Designing a nanobody against a HigA antidote protein

The target is an addiction module antidote protein of the HigA family, from Alphaproteobacteria: MARIVSRCPTHPGALLREDVIPATERSKAEIARLLGISRQHLYDILAERKPVSPEVGVRLGKLFGNGPGLWIRMQAAYDEW

The starting nanobody, numbered sequentially along its chain, is: EVQLQASGGGFVQPGGSLRLSCAASGSISNVILIGWFRQAPGKEREFVSAIIIKKSDESYYADSVKGRFTISRDNSKNTVYLQMNSLRAEDTATYYCAPLGLIALSGGDDYWGQGTQVTVSS

Folding the sequences together gives this model.
């Protein structure tokens, strides 16, 4: 079915902020440490101010066990809009 | 807590088709995204496709399956489908569906469940 797509695609930071990180029951500071990025960098991703780079996408895929593809595809869709 | 069960796998010849089902037991109201992942023996689990549950018309595909696989959802049945067309030998794997927010920090087989086997062979 063809539909008019009028909404901004979901930024991967929103998924992390609202779903994935809360499910870990760990602090954002600990998640940033596990990802090997600064807390400010993580906060910027969660606020949708900065993208999930390919490098961060690989780290997310390793940390959460789902591989980098989802993270990279979500960011690419957001960037193309 | 939501539980997802993948089914519909089987044996198929190259070029064939299969439709996988991911049925949810329990509420998915707190689930943002449901994804399909696959793992062949000796390989790491990889992303196949995903659909945003909270919004319509957002779906994602790995490059290796784009144009051949279609993810869809039946809202009335709490079920996500993966239509797999033009199957190739390299699509042989155990396929898993999971809500992303329930994935453990380091994924284990217990977290992902049993999955459904897809075997593409002549």
């Amino acid at each position: 079915m063809a539909r008019i797509v009028s909404r901004c695609p979901t930024h991967p930071g929103a998924l992390l902020r609202e779903d994935v990180i809360p499910a870990t029951e760990r602090s954002k500071a600990e998640i940033a440490r596990l990802l090997g990025i600064s807390r400010q960098h993580l906060y910027d991703i969660l606020a949708e101010r900065k993208p999930v780079s390919p490098e961060v996408g690989v780290r997310l895929g390793k940390l959460f066990g789902n591989g980098p593809g989802l993270w990279i595809r979500m960011q690419a869709a957001y960037d193309e809009w | 807590e939501v539980q997802l069960q993948a089914s519909g796998g089987g044996f198929v010849q190259p070029g064939g088709s299969l439709r996988l089902s991911c049925a949810a037991s329990g509420s998915i109201s707190n689930v943002i995204l449901i994804g399909w992942f696959r793992q062949a023996p000796g390989k790491e689990r990889e992303f196949v496709s995903a659909i945003i549950i909270k919004k319509s018309d957002e779906s994602y595909y790995a490059d290796s399956v784009k144009g051949r696989f279609t993810i869809s959802r039946d809202n009335s049945k709490n079920t996500v489908y993966l239509q797999m067309n033009s199957l190739r030998a390299e699509d042989t794997a155990t396929y898993y569906c999971a809500p992303l927010g329930l994935i453990a920090l380091s994924g284990g087989d217990d977290y992902w469940g049993q999955g459904t086997q897809v075997t593409v062979s002549s």

All structures and outcomes here come from computational prediction, not measurement, so real binding may differ.

1. Q: What does S56->N in the binder's CDR2 do? A: It is predicted to strengthen binding greatly, and this design becomes the incumbent. Serine and asparagine both only graze target R7, so the local contact does not explain the gain. The pose shifts, however. Binder I52 picks up target L15 and L70, binder I32 trades target L15 and E18 for V20, and binder L33 leaves L15. The benefit may lie in this repacking of hydrophobic side chains.

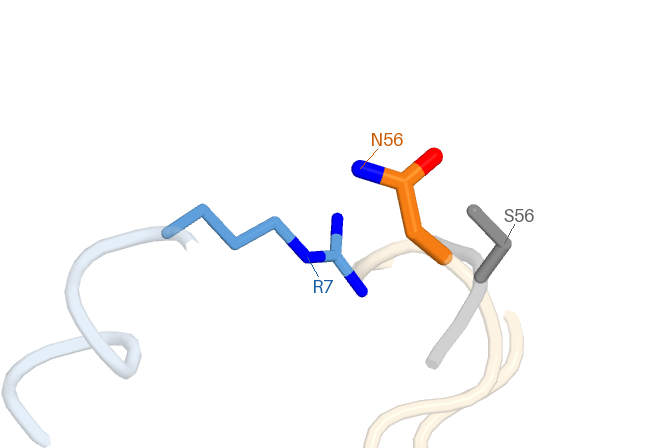
S56->N beside target R7, with the old binder laid onto the new pose, the old side chain in gray, the new one in orange and target residues in blue. In every panel, a dashed line is a polar contact in that particular model; the discussion ignores those that don't recur across predictions.

2. Q: With N56 carried forward, how does K54->Y in CDR2 fare? A: By the model, it is far less likely to bind. Tyrosine rests against target D19 as lysine did, but brings no positive charge to that acidic neighbor. The pose moves, taking binder I52 off target L15 and L70, and binder K55 off L15. The lost charge or the bulky ring could be responsible.

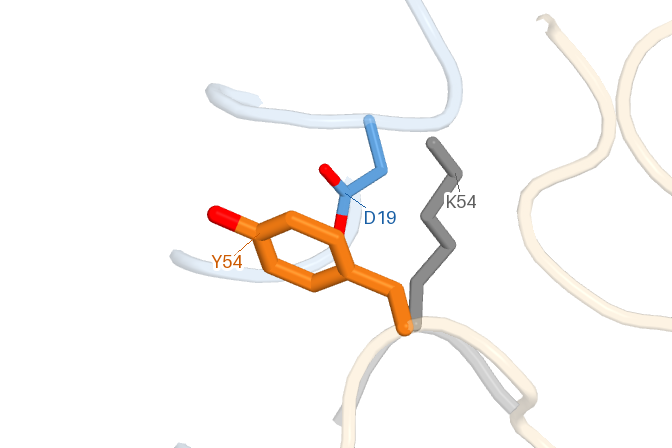
K54->Y near target D19.

3. Q: What follows from L100->Y in CDR3? A: The modelled interaction gets much weaker. Leucine lies against target V20 and F64, whereas tyrosine keeps V20 and exchanges F64 for N66 and L70. Binder G101 loses its backbone hydrogen bond to target F64, and binder I52 slips from target L70 to M74. The ring probably displaces the loop from its close fit.

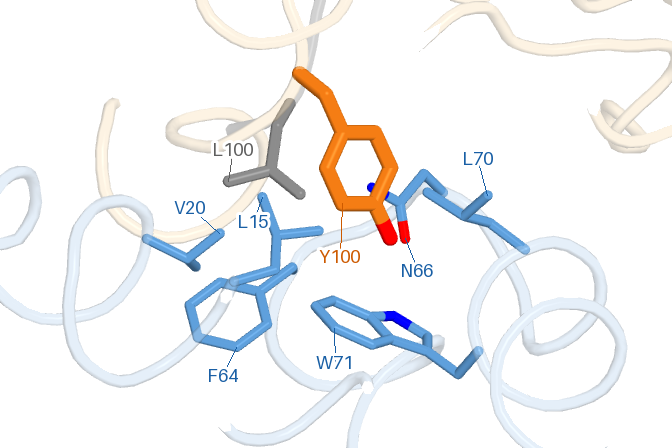
L100->Y among target L15, V20, F64, N66, L70 and W71.

4. Q: What about K55->T in CDR2? A: Predicted binding weakens sharply. The lysine lays its long chain against target T10 and L15 and forms salt bridges with E18 and D19. Threonine, short and uncharged, holds no lasting contact. The pose shifts, and binder I32, L33 and I52 revert to packing much like that of the starting design. Both reach and charge seem useful here.

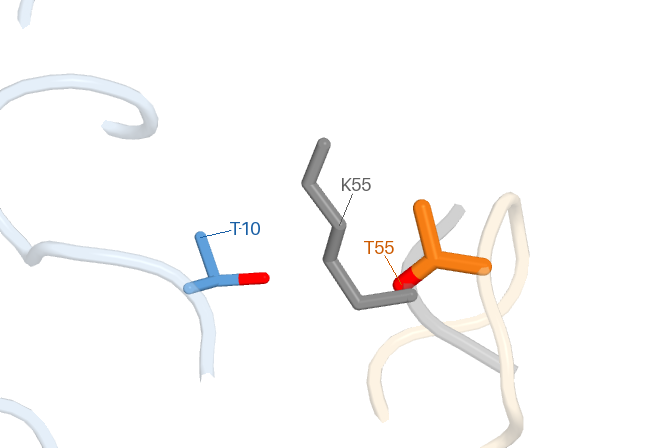
K55->T near target T10, with the old binder laid onto the new pose.

5. Q: How does the model respond to I32->L in CDR1? A: It finds the design much less likely to bind. Isoleucine contacts target D19 and V20, while leucine contacts L15 and D19. In the shifted pose, binder L100 gains target L15, N66 and L70, but binder I52 loses L15 and L70, and binder K54 loses D19. The two side chains are isomers, which suggests that the branch point matters.

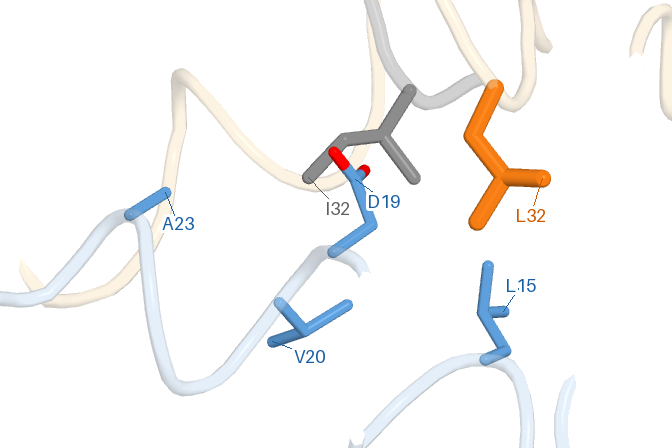
I32->L among target L15, D19, V20 and A23.

6. Q: And L33->F, one step along CDR1? A: This mutation is predicted to weaken binding greatly. Leucine touches target L70, and phenylalanine adds L15. But the pose changes, binder I52 gives up both of those residues, and binder I32 loses target V20. The larger side chain appears to gain its contact at the expense of its neighbors.

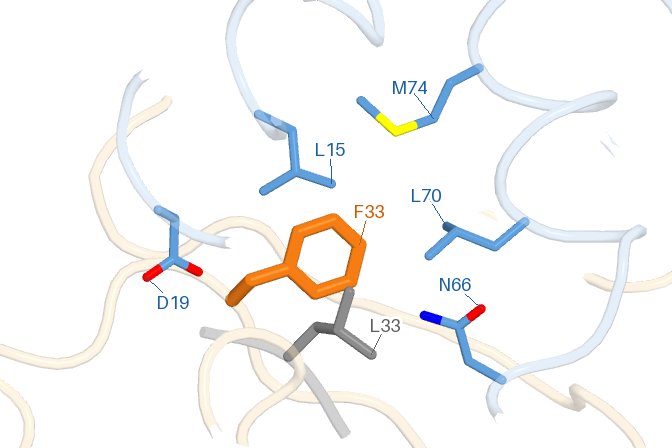
L33->F with target L15, D19, N66, L70 and M74.

7. Q: Back in CDR3, what does L100->H do? A: The modelled interaction becomes far weaker. Histidine abandons leucine's partners, target V20 and F64, to lie against D19 and hydrogen-bond to it. The binder shifts, with its I32 leaving target V20 and its I52 leaving L15 and L70. A hydrogen bond to a carboxylate that water can also satisfy is probably poor payment for hydrophobic packing.

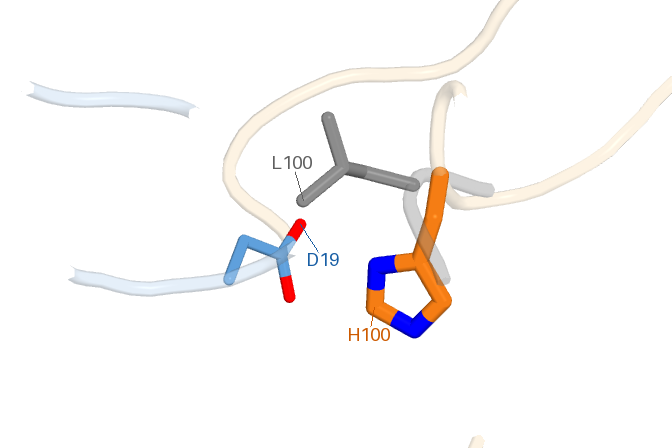
L100->H beside target D19, with the old binder laid onto the new pose.

8. Q: How does L100->N compare with the incumbent? A: It is much less likely to bind, by the model. Like histidine, asparagine hydrogen-bonds to target D19 in place of packing against V20 and F64. The pose moves, and binder I32 and I52 suffer the same losses. Asparagine is close to leucine in size and shape, so polarity is the likely problem.

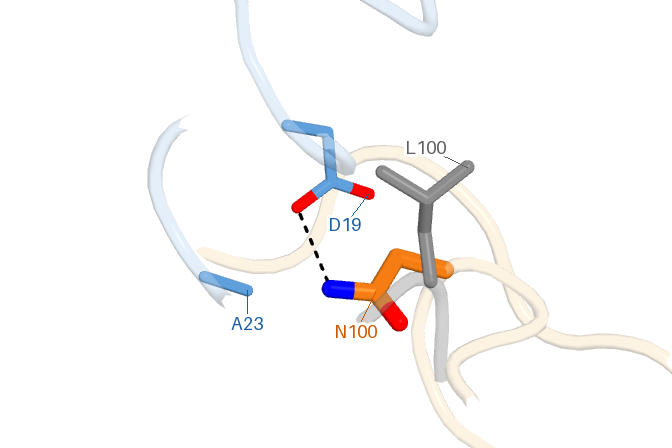
L100->N near target D19 and A23, with the old binder laid onto the new pose.

9. Q: What happens with N56->P in CDR2? A: A large drop in binding is predicted. Asparagine's faint contact with target R7 disappears, and proline finds no stable partner. As the pose shifts, binder I32 and L33 return to target L15, and binder I52 loses L15 and L70. So slight a local contact hardly explains the drop, though proline's constrained backbone may reshape the loop.

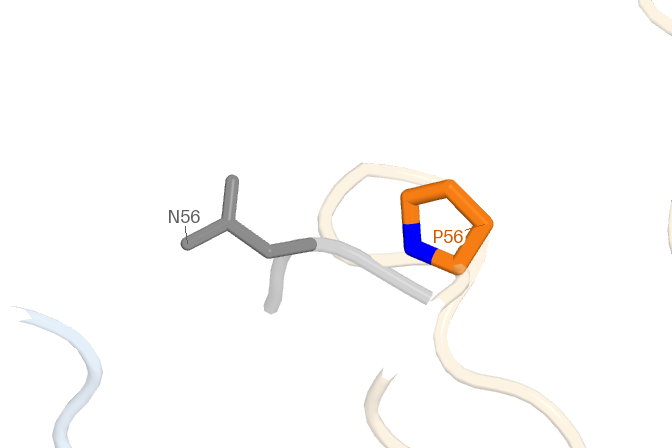
N56->P, with the old binder laid onto the new pose and no target residue close enough to draw.

10. Q: What is the effect of K55->L? A: The interaction gets much weaker in the model. Leucine keeps lysine's contact with target T10, but loses L15 and the salt bridges to E18 and D19. Binder I52 also comes off target L70. Since neither threonine nor leucine can stand in, the charged tip on a long chain is probably what suits this acidic patch.

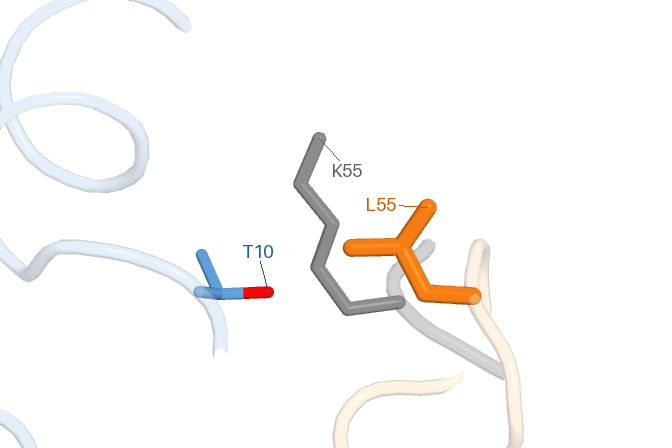
K55->L near target T10, with the old binder laid onto the new pose.

11. Q: What comes of E58->M in CDR2? A: The design is far less likely to bind, by the model. Glutamate sits against target T10 and hydrogen-bonds to both its side chain and its backbone. With methionine, no reliable pose emerges, so new contacts cannot be described. Methionine has no carboxylate to accept those bonds, which plausibly help position the binder.

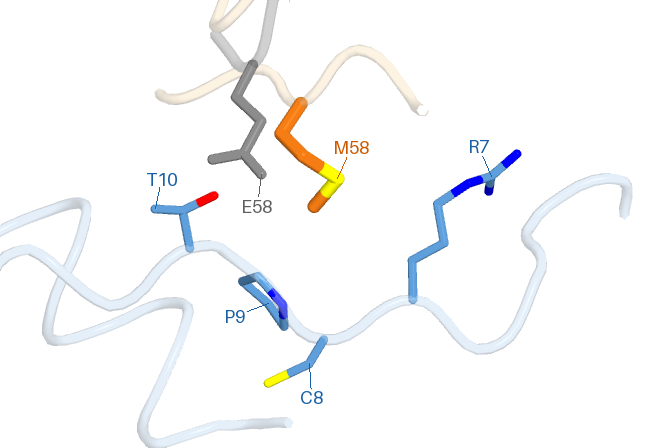
E58->M with target R7, C8, P9 and T10.

12. Q: How does N56->D turn out? A: It is predicted to weaken binding substantially. Aspartate, like asparagine, only brushes target R7 and forms no salt bridge despite the opposite charges. The pose shifts, with binder L100 taking over target L15 and L70 from binder I52, and binder I32 moving from target V20 to L15. The local contacts do not show why.

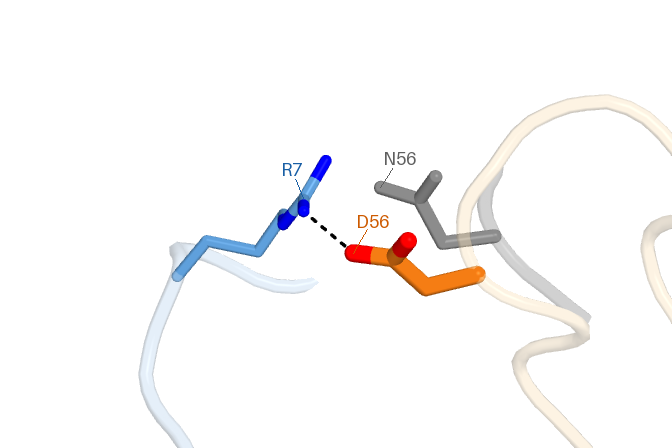
N56->D beside target R7, with the old binder laid onto the new pose.

13. Q: What does L33->I do in CDR1? A: Modelled binding falls steeply. Isoleucine keeps leucine's contact with target L70 and adds L15, and binder A104 reaches target F64. Against that, binder I32 loses target V20, binder I52 loses L70, and binder K54 loses D19. Size is unchanged, so the different branching may be unsettling the surrounding packing.

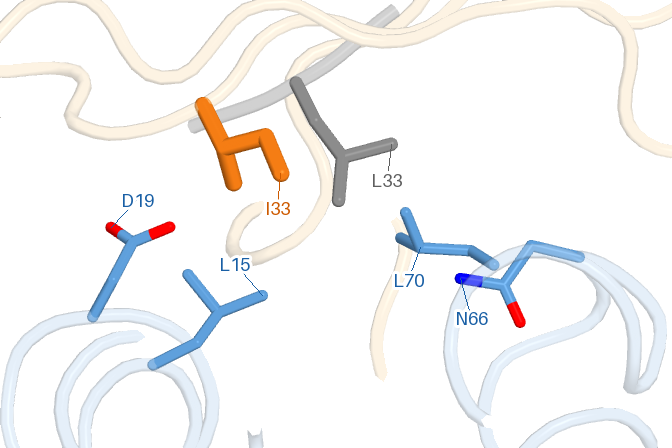
L33->I among target L15, D19, N66 and L70.

14. Q: And N56->E? A: By the model, this design is much less likely to bind. Glutamate skims target S6 as well as R7, again without a salt bridge. The pose shifts: binder I52 exchanges target L70 for M74, while binder I32 and K54 lose target V20 and D19. Asparagine outperforms serine, proline and both acids, perhaps through loop shape rather than direct contact.

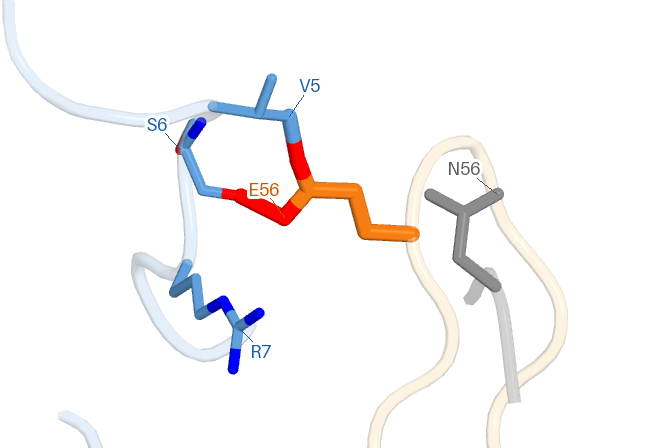
N56->E near target V5, S6 and R7.

15. Q: What results from L100->W in CDR3? A: Predicted binding weakens, though less than with tyrosine, histidine or asparagine. Tryptophan retains leucine's contacts with target V20 and F64 and adds N66 and W71, which may soften the loss. Yet binder G101 loses its backbone hydrogen bond to target F64, as it does with tyrosine, and binder I103 leaves target G65. The extra bulk seems to disturb the loop.

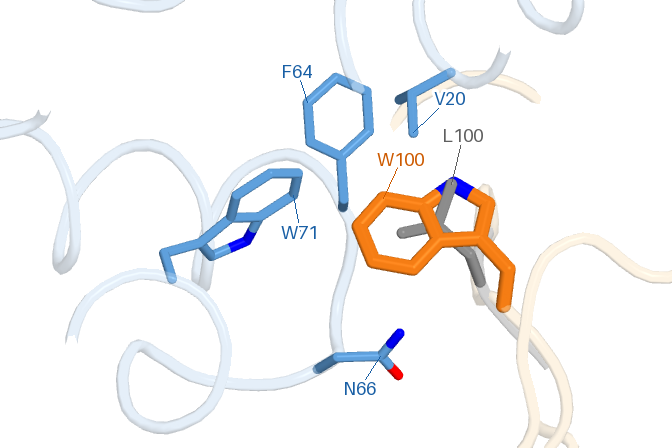
L100->W among target V20, F64, N66 and W71.

16. Q: How does A50->G in CDR2 fare? A: The modelled interaction gets far weaker. Alanine's methyl group touches target L70, and glycine has nothing to replace it. Binder I52 also loses L70, binder K55 loses target T10, and binder G101 loses its bond to the target F64 backbone. Binder L100 and A104 gain contacts, but a small cavity or a looser backbone may outweigh them.

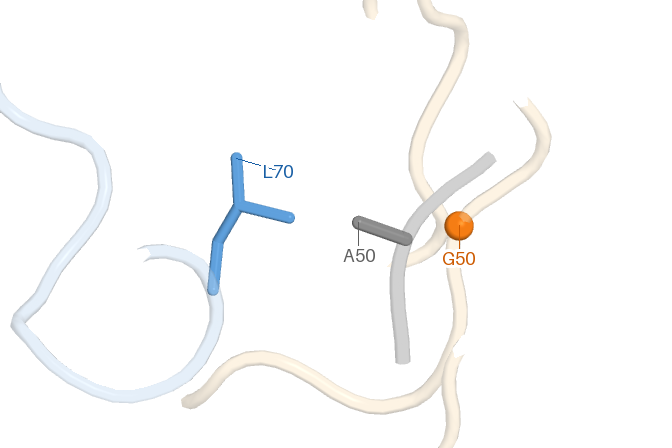
A50->G beside target L70.

17. Q: What about L33->V in CDR1? A: It is less likely to bind, by the model, though the loss is smaller than with phenylalanine or isoleucine. Valine contacts target L15 instead of L70. The pose shifts, and binder I32 loses target V20 while binder I52 loses L15 and L70. All three replacements touch L15 and disrupt these neighbors, suggesting that leucine's shape fits best among them.

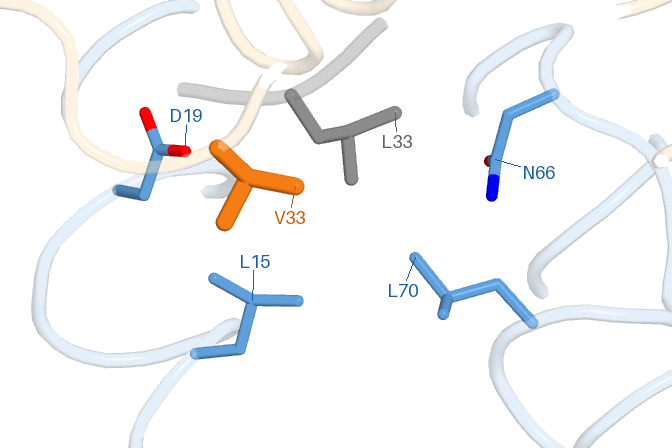
L33->V with target L15, D19, N66 and L70.

18. Q: What does L102->F in CDR3 do? A: It is predicted to strengthen binding, and this design becomes the incumbent. Leucine packs against target T24, L63 and F64. Phenylalanine keeps all three and extends to R26 and L34. This largely hydrophobic site appears to have room for a ring, which can cover more surface without costing contacts elsewhere.

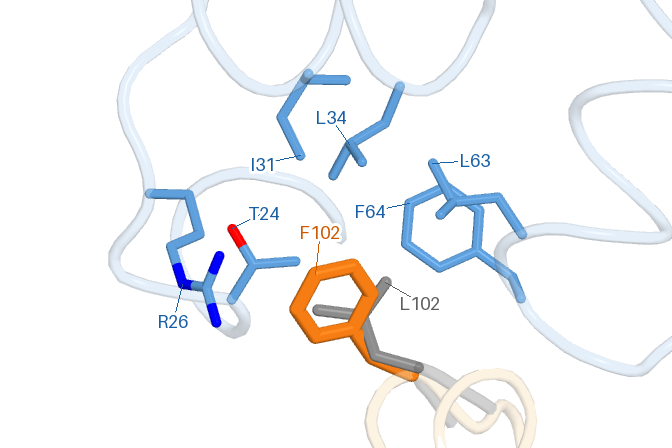
L102->F among target T24, R26, I31, L34, L63 and F64.

19. Q: With N56 and F102 in place, how does L105->Y in CDR3 fare? A: The modelled interaction stays about the same, and the incumbent stands. Leucine touches target L63, whereas tyrosine makes no persistent contact. That contact therefore seems to contribute little.

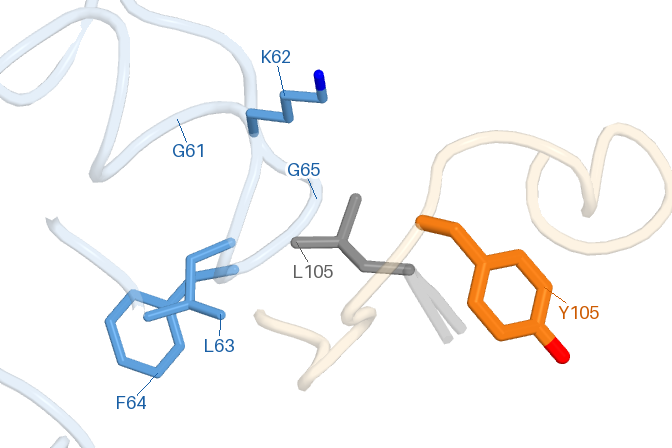
L105->Y near target G61, K62, L63, F64 and G65.

The best design overall carries S56->N + L102->F. It has a confidently predicted interface and, by the model, is far more likely to bind than the starting nanobody.

Its sequence is: EVQLQASGGGFVQPGGSLRLSCAASGSISNVILIGWFRQAPGKEREFVSAIIIKKNDESYYADSVKGRFTISRDNSKNTVYLQMNSLRAEDTATYYCAPLGFIALSGGDDYWGQGTQVTVSS

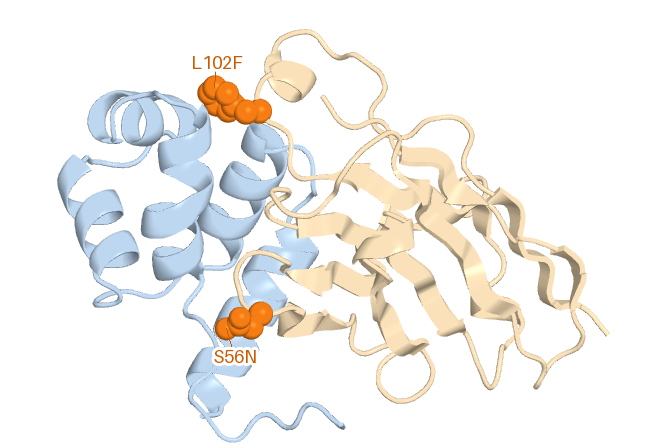
The final complex, with the target in pale blue, the binder in pale orange and the side chains that differ from the start as orange spheres.

What does this target want from a binder? The predictions favor closely fitted aliphatic side chains over target L15, V20 and L70, supplied by binder I32, L33, A50, I52 and L100. Leucine is preferred at binder position 100, where aromatic replacements are associated with loss of the backbone bond between binder G101 and target F64, and polar ones turn to target D19. At binder position 102, an aromatic ring is favored for the site around target L34, L63 and F64. Binder framework residues F37, F47 and Y60 add packing, and binder D63 pairs with target R73, though none of these is tested by mutation.

Around that core, the predictions favor lysines at binder positions 54 and 55, facing the acidic patch of target E18 and D19. They also favor binder E58, which hydrogen-bonds to target T10 and, in the final design, forms a salt bridge with R7. Asparagine is preferred at binder position 56 for reasons its contacts leave unclear, while position 105 accepts leucine or tyrosine. The changes to avoid are removing those charges, placing proline or an acid at binder position 56, and altering the size or branching of side chains at 32, 33, 50 or 100, even when the new residue gains contacts of its own.